# Side-chain changes in a minibinder against a Uma2 family endonuclease

The target, a Uma2 family endonuclease from Cyanophyceae: MTSTLITAKWSLEEYHRMIAAGILSDRQVELLQGEIVEMAPEGQPHAHLSSDGADYIRVVLVLRDQAKVREEKPITLPNASELEPDIAVVQNLGDVYLEHHPYPENIFWVIEYADSSLVTDLEIKSQVYAQAGIQEYWVVNLKYMEL

The starting minibinder, 67 residues long: MSETMKLPKSEAELAIKVKLAFSIVSLDVPDDKVKKLAKYLWEEIKDGKAPTMTLNIAEAMRFVREN

The target site combines a helical face, bearing Leu49, Asp52, Tyr56 and Ile57, with strands carrying Trp109, Ile111, Tyr113 and Tyr137 to Asn141. Its Glu136 lies in an adjoining loop. The binder's first strand pairs with the backbone of target Val139 and Asn141, while its first helix lies against both the helical face and the strands.

All structures here are computed, and the binding outcomes come from assessing their interfaces, not from measurement. Each step changes the reference, the best design so far, and is compared with it.

## Step 1

What happens when the binder takes p.Leu20Lys in its first helix and p.Glu59Lys in its third?

Predicted affinity decreases sharply, and the starting design remains the reference. Leu20 rests against target Trp109 and Trp138, whereas Glu59 has no steady partner. The variant cannot be placed reliably. Burying a charge against two tryptophans is a plausible cost, although neither change is tested alone.

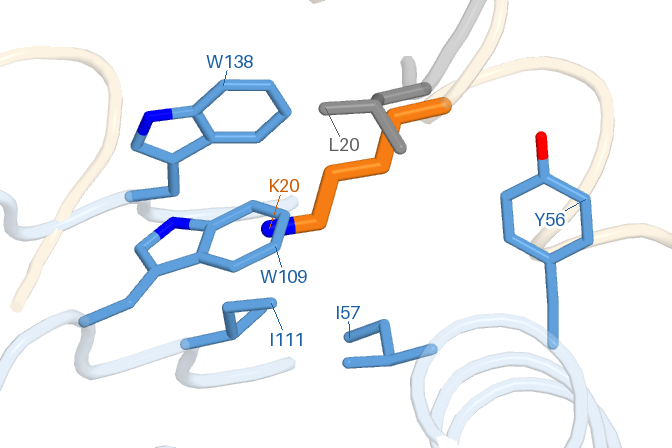
Binder p.Leu20Lys overlaid on the earlier pose, with the old side chain gray, the new one orange, and target Tyr56, Ile57, Trp109, Ile111 and Trp138 blue. Each close-up shows one of several predicted models, with close polar atoms joined by dashes; the text goes by what most predictions agree on, which may be fewer bonds.

## Step 2

How does p.Ala21Ile, in the binder's first helix, fare?

It scores below the reference and is dropped. Alanine's methyl group meets target Trp138, but isoleucine yields no dependable bound structure. The space beside that ring may be too tight for a branched side chain, however hydrophobic.

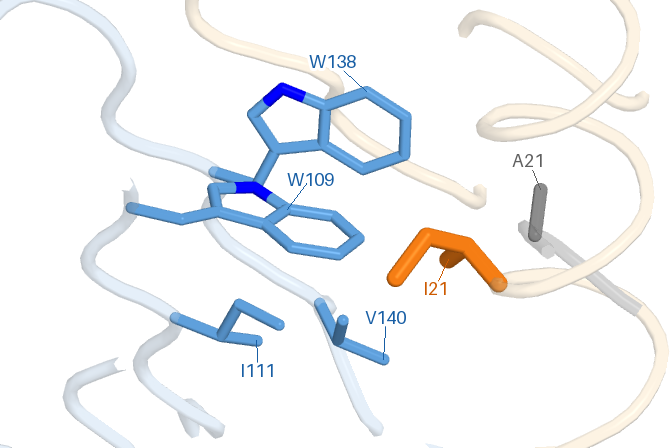
Binder p.Ala21Ile with target Trp109, Ile111, Trp138 and Val140.

## Step 3

What follows from p.Met1Ile at the binder's N-terminus and p.Ala58Tyr in its third helix?

The variant is expected to be a weaker binder, so neither is kept. Met1 lies against target Val140 and Met145, and binder Ala58 against target Leu147. The new arrangement is uncertain. Either stiffer isoleucine or bulkier tyrosine could spoil a nonpolar fit.

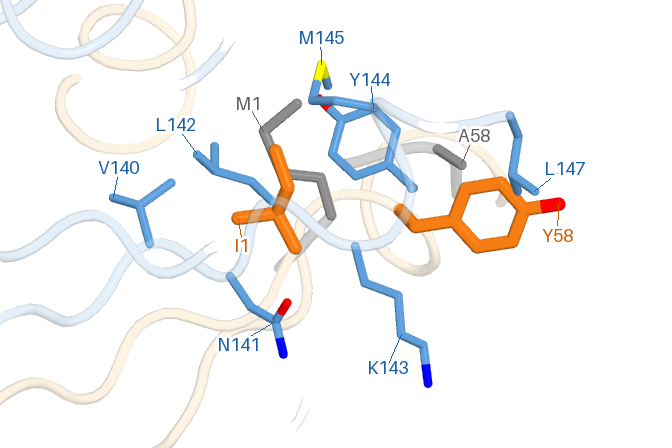
Binder p.Met1Ile and p.Ala58Tyr with target Val140 to Met145 and Leu147.

## Step 4

What do p.Ala58Asn and p.Glu59Val, neighbors in the binder's third helix, do together?

They score far below the reference and are discarded, with no convincing complex to inspect. Polar asparagine may suit target Leu147 less well than alanine does. Glu59 has no steady target contact but could support the binder's fold, and both new residues are poorer helix formers than those they replace.

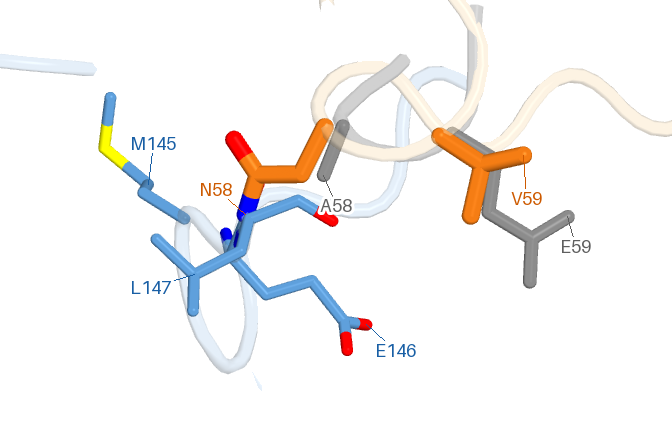
Binder p.Ala58Asn and p.Glu59Val overlaid on the earlier pose, with target Met145, Glu146 and Leu147.

## Step 5

What is the effect of p.Ser23Gly in the binder's first helix?

Predicted affinity increases greatly, and this becomes the reference. Serine sits against target Tyr56. Glycine only grazes that ring, while binder Ile24 gains contact with it. Removing the side chain probably lets the helix settle so that its hydrophobic neighbor can reach the tyrosine.

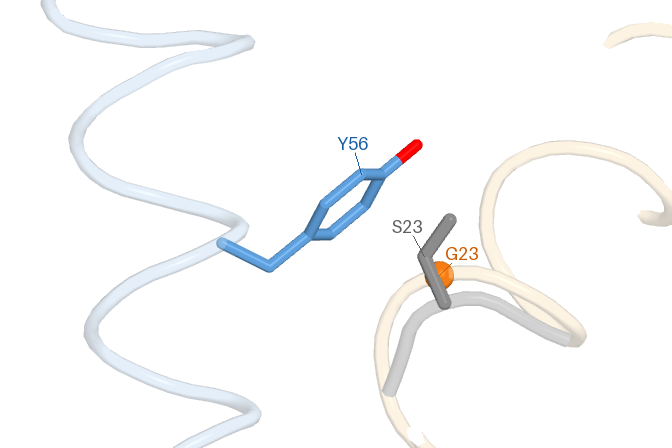
Binder p.Ser23Gly with target Tyr56.

## Step 6

How does the binder respond to p.Thr4Met in its first strand and p.Gly23Leu in its first helix?

It is expected to bind much more weakly, and the reference stands. Thr4 forms a backbone hydrogen bond with target Val139, and binder Gly23 skims target Tyr56. The variant's placement is unreliable. Leucine may crowd the tyrosine, while methionine favors a strand less than threonine does, so either could contribute.

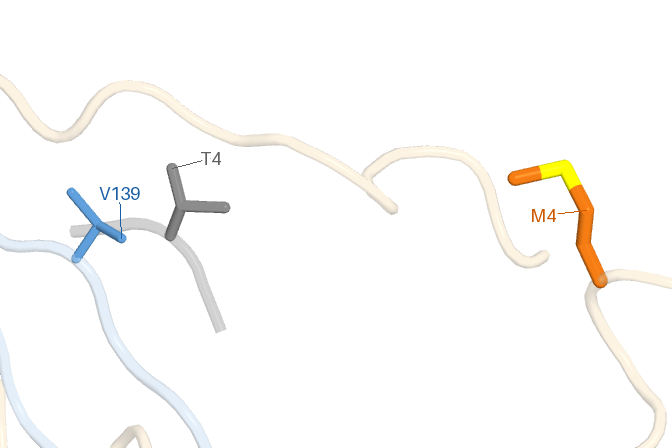
Binder p.Thr4Met overlaid on the earlier pose, with target Val139.

## Step 7

Where does p.Met1Tyr, at the binder's N-terminus, rank?

It scores below the reference, so methionine stays. Met1 touches target Val140, Leu142 and Met145, whereas tyrosine meets target Leu49 instead. A flexible chain seems to fit the original nonpolar patch better than a rigid ring, and the new contact apparently does not compensate.

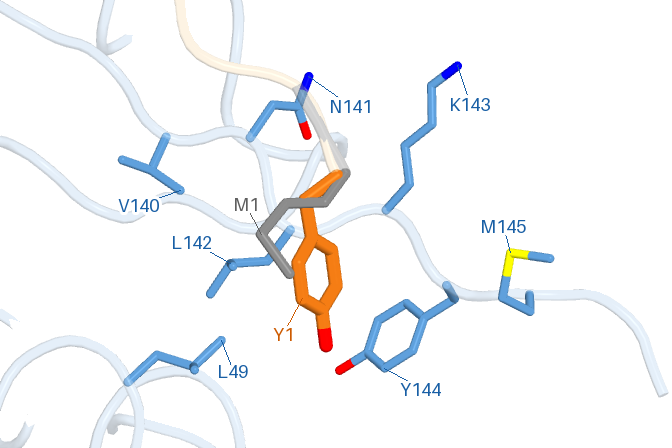
Binder p.Met1Tyr with target Leu49 and Val140 to Met145.

## Step 8

What comes of pairing p.Lys6Pro in the binder's first strand with p.Lys17Gln in its first helix?

Predicted affinity increases by a large margin, and both enter the reference. Lys6 only brushes target Gln135, Glu136 and Tyr137, while proline settles against Glu136 and Trp138. Binder Gln17 keeps lysine's contact with target Trp138 but gives up the salt bridge to Glu136. Binder Ala21 and Ile24 also lose contact with target Trp138 and Tyr56, respectively. Proline's compact ring and restricted backbone may outweigh these losses, though the gain belongs to the pair.

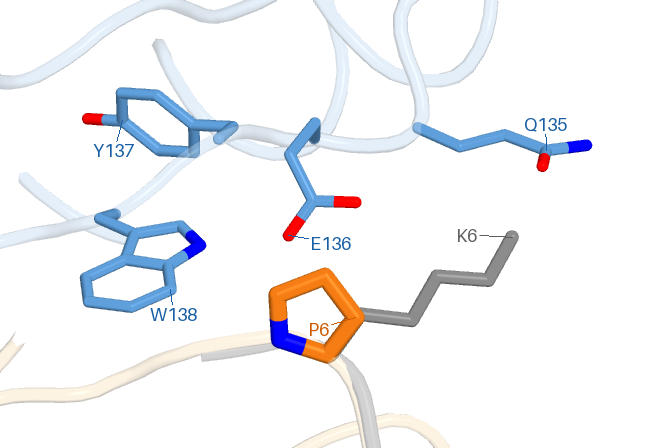
Binder p.Lys6Pro with target Gln135, Glu136, Tyr137 and Trp138.

## Step 9

How does p.Val18Leu, in the binder's first helix, compare?

Predicted affinity is essentially unchanged, and valine is retained. Neither side chain steadily contacts the target, which may explain why this conservative swap matters little. Binder Glu13 comes near the similarly charged target Glu136 without an evident net penalty.

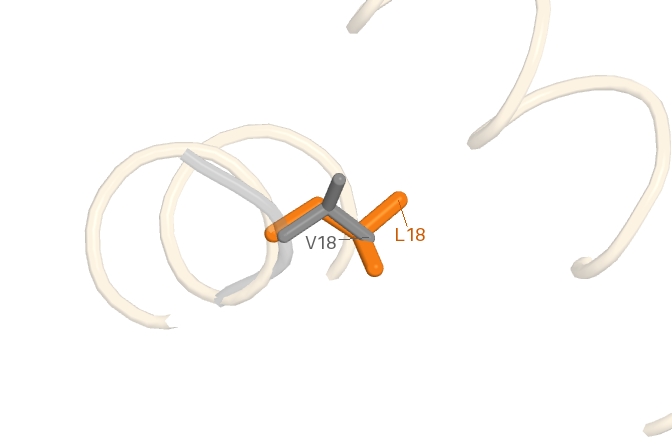
Binder p.Val18Leu, with no target residue close enough to draw.

## Step 10

What does p.Lys19Met do in the same binder helix?

A much weaker binder is expected, and lysine stays. Lys19 makes only glancing contact with target Tyr56, and the variant has no trustworthy bound structure. The contacts do not explain so large a loss. Lysine may contribute through the binder's fold or charge balance.

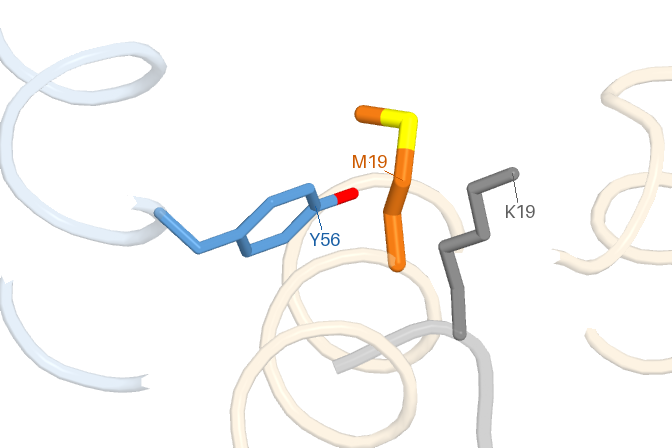
Binder p.Lys19Met with target Tyr56.

## Step 11

What happens with p.Thr4Met in the binder's first strand and p.Lys19Leu in its first helix?

The pair scores far below the reference and is set aside. The model is too uncertain to show what becomes of the backbone bond to target Val139 or the light touch on target Tyr56. Step 10 suggests that a nonpolar replacement for Lys19 could suffice, but p.Thr4Met also features in the loss at step 6.

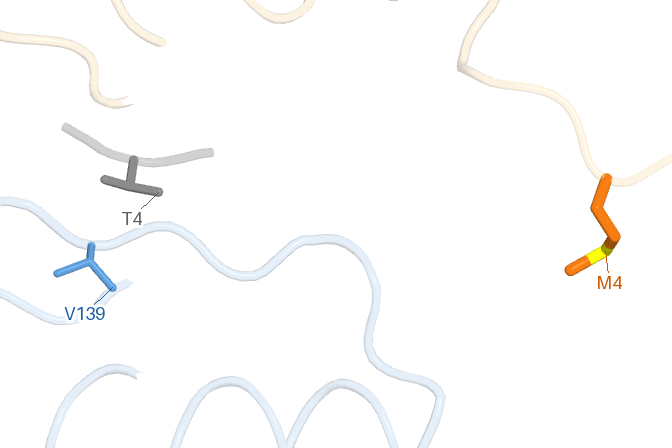
Binder p.Thr4Met overlaid on the earlier pose, beside target Val139.

## Step 12

How do p.Glu3Val in the binder's first strand and p.Gly48Ser in a binder loop fare?

Predicted affinity increases, and both are carried forward. Glu3 lies against target Val140, whereas valine meets target Trp138. Neither residue at binder position 48 has a steady target contact. Valine, nonpolar and well suited to strands, is the likelier contributor, though it is not isolated. Meanwhile, binder Met1 loses target Met145, and binder Glu13 approaches the like charge of target Glu136.

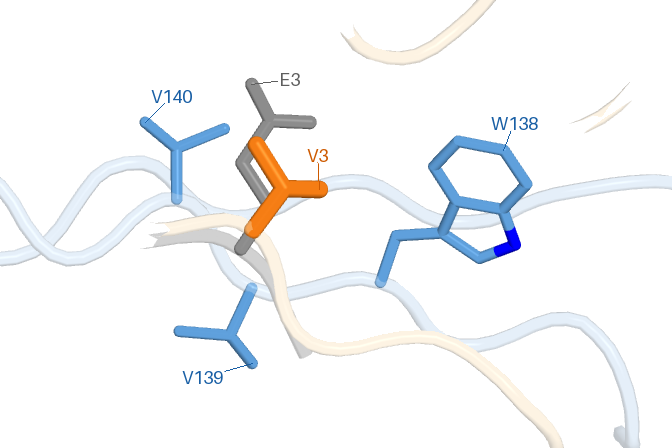
Binder p.Glu3Val with target Trp138, Val139 and Val140.

## Step 13

What is the effect of p.Ile24Val in the binder's first helix?

It scores about level with the reference, which keeps isoleucine. Ile24 reaches target Tyr56, Ile57, Ile111, Trp138 and Val140, and its backbone hydrogen-bonds to Tyr113. Valine retains only the Ile57 contact and that bond. Binder Leu20 picks up target Tyr56, while binder Pro6 leaves target Trp138 and binder Glu13 moves away from target Glu136. These adjustments may roughly balance the shorter reach.

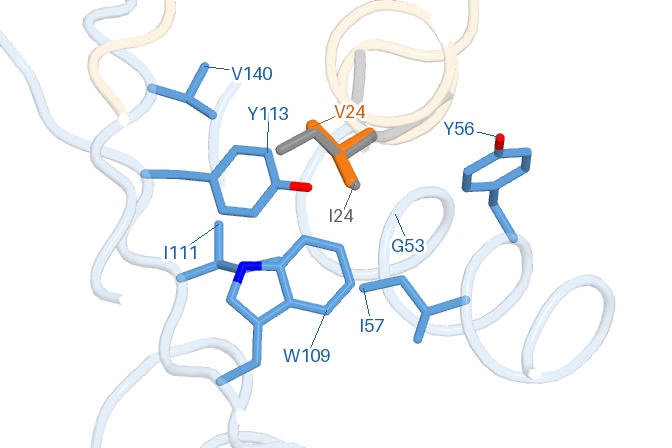
Binder p.Ile24Val with target Gly53, Tyr56, Ile57, Trp109, Ile111, Tyr113 and Val140.

## Step 14

What follows from p.Ser26Leu, in the loop after the binder's first helix?

Predicted affinity holds about steady, and the change is not adopted. Serine grazes target Leu49 and Asp52. Leucine lies against both and against target His48, and binder Met1 regains target Met145. Added contact need not help, perhaps because covering a charged aspartate offsets the nonpolar gain.

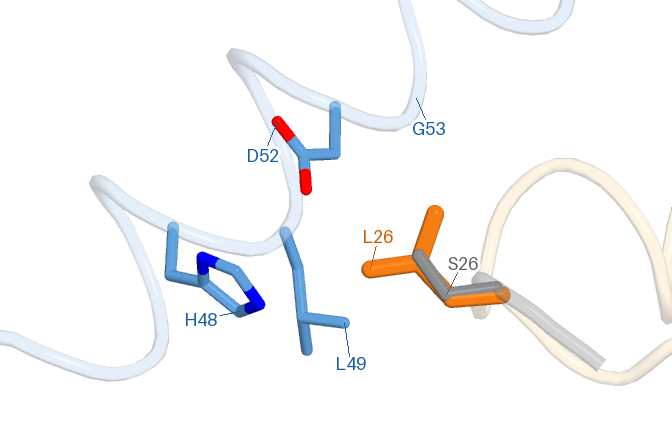
Binder p.Ser26Leu with target His48, Leu49, Asp52 and Gly53.

## Step 15

How does the binder respond to p.Val3Phe in its first strand and p.Gly23Phe in its first helix?

Predicted affinity decreases steeply, and both are dropped. Phe3 keeps valine's contact with target Trp138 and adds Val140. Phe23 presses on target Tyr56 and Val60, where glycine merely skims the tyrosine. However, binder Ile24 loses target Ile111 and its backbone bond to target Tyr113, and binder Pro6 loses target Trp138. The ring at position 23 may prop the helix away, consistent with steps 5 and 6, although Phe3 could share the cost.

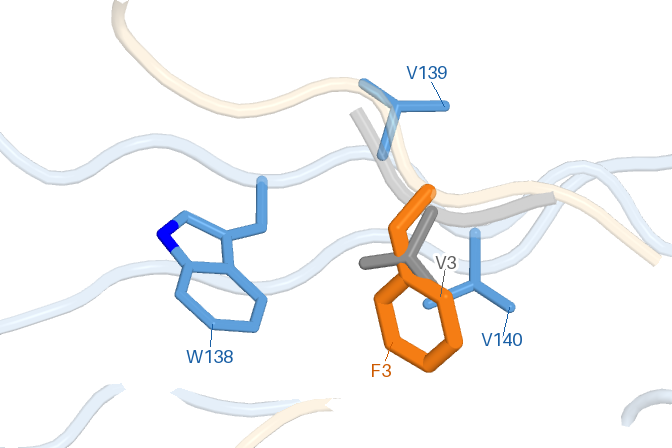
Binder p.Val3Phe with target Trp138, Val139 and Val140.

## Step 16

Where do p.Pro6Lys in the first strand and p.Lys19Leu in the first helix leave the binder?

It scores far below the reference, and neither is kept. Pro6 rests on target Glu136 and Trp138, and binder Lys19 brushes target Tyr56, but the variant cannot be positioned with confidence. Losing proline may hurt, yet every replacement of Lys19 so far accompanies a large loss, so the effects cannot be separated.

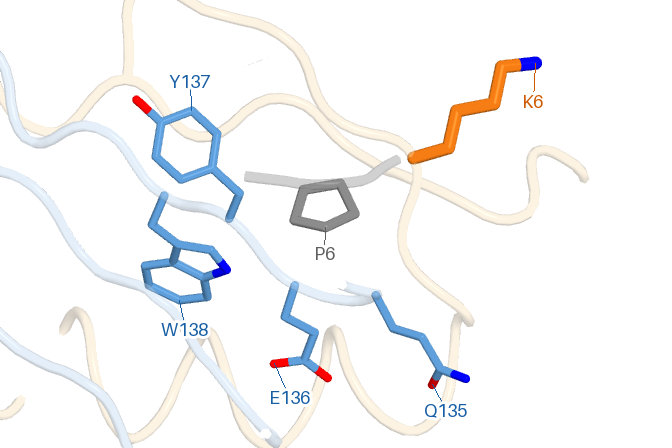
Binder p.Pro6Lys with target Gln135, Glu136, Tyr137 and Trp138.

## Step 17

What comes of p.Thr4Ile in the binder's first strand with p.Gln17Tyr in its first helix?

The variant is expected to bind about as well as the reference, which stays. Ile4 preserves the backbone bond to target Val139 and adds nonpolar contact there. Tyr17 keeps glutamine's contact with target Trp138 and hydrogen-bonds to target Glu136, from which binder Glu13 withdraws. The additions seem compatible with the site but bring no clear net benefit.

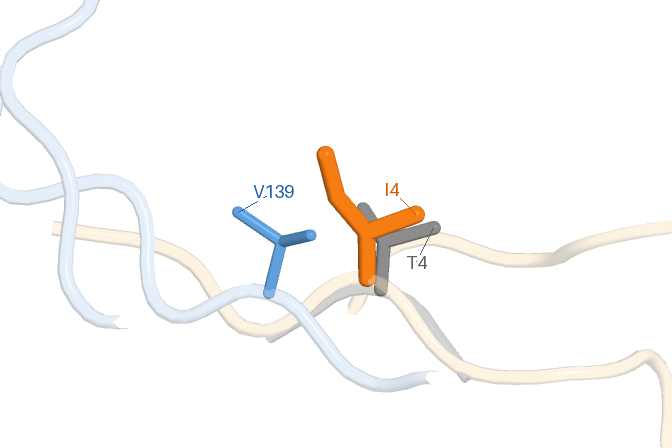
Binder p.Thr4Ile with target Val139.

## Step 18

How do p.Gln17Lys in the binder's first helix and p.Ser26Gly in the following loop compare?

Predicted affinity hardly moves, and the reference is retained. Lys17 restores the salt bridge to target Glu136 and still meets Trp138, although binder Pro6 loses that tryptophan. Gly26 gives up serine's faint contacts with target Leu49 and Asp52. This tolerance for lysine hints that proline matters more than glutamine in step 8.

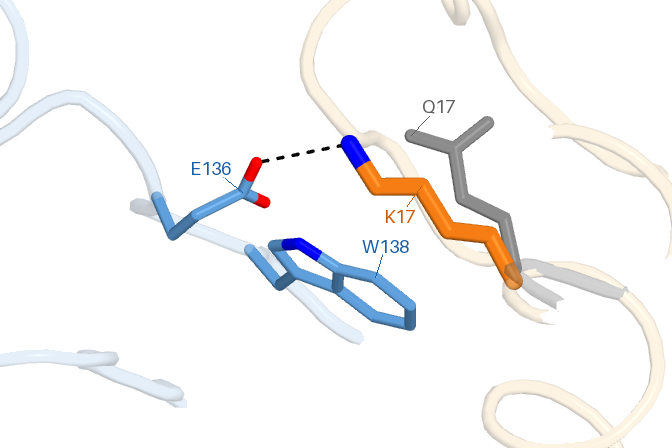
Binder p.Gln17Lys with target Glu136 and Trp138.

## Step 19

What do p.Val3Lys and p.Thr4Ile do together in the binder's first strand?

A far weaker binder is expected, and both are discarded. Val3 meets target Trp138 and binder Thr4 bonds to target Val139, but no reliable complex emerges after the changes. Because Ile4 is tolerated in step 17, suspicion falls on lysine. The earlier glutamate at position 3 allows a bound structure, so the trouble may be lysine's length or positive charge, not charge in general.

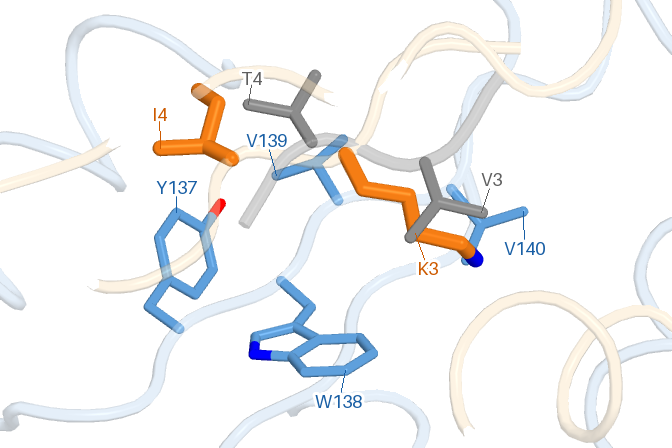
Binder p.Thr4Ile and p.Val3Lys with target Tyr137, Trp138, Val139 and Val140.

## What this target wants from a binder

The best design overall comes from step 12: MSVTMPLPKSEAELAIQVKLAFGIVSLDVPDDKVKKLAKYLWEEIKDSKAPTMTLNIAEAMRFVREN

It carries p.Glu3Val, p.Lys6Pro, p.Lys17Gln, p.Ser23Gly and p.Gly48Ser, scores far above the start, and has a confidently predicted interface.

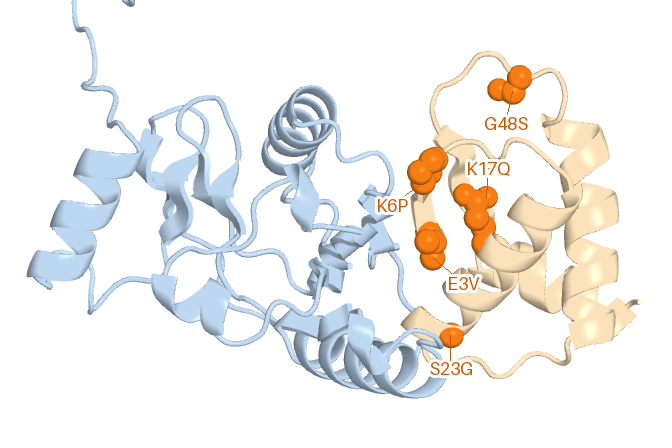
The whole final complex, with the target pale blue, the binder pale orange, and side chains that differ from the start as orange spheres.

The predictions favor a binder strand whose Ser2 and Thr4 pair with the backbone of target Asn141 and Val139. Target Trp138 is the hub, surrounded by binder Val3, Met5, Pro6, Gln17, Leu20 and Ile24, so mostly nonpolar side chains of moderate size suit this region. Binder position 24 accepts isoleucine or valine, both preserving the backbone bond to target Tyr113.

Elsewhere on the binder, the predictions prefer flexible methionine at position 1, small alanine at 21, glycine at 23 and, for reasons the contacts leave open, lysine at 19. Positions 17, 18 and 26 appear more permissive, and extra contacts at 17 or 26 bring no clear predicted gain.

They disfavor added bulk at binder positions 21 and 23, tyrosine at 1 and nonpolar replacements at 19. Lysine at 3 or 20 and the changes tried at 58 and 59 also look best avoided, although that evidence, like that for large residues at 23, comes from paired changes.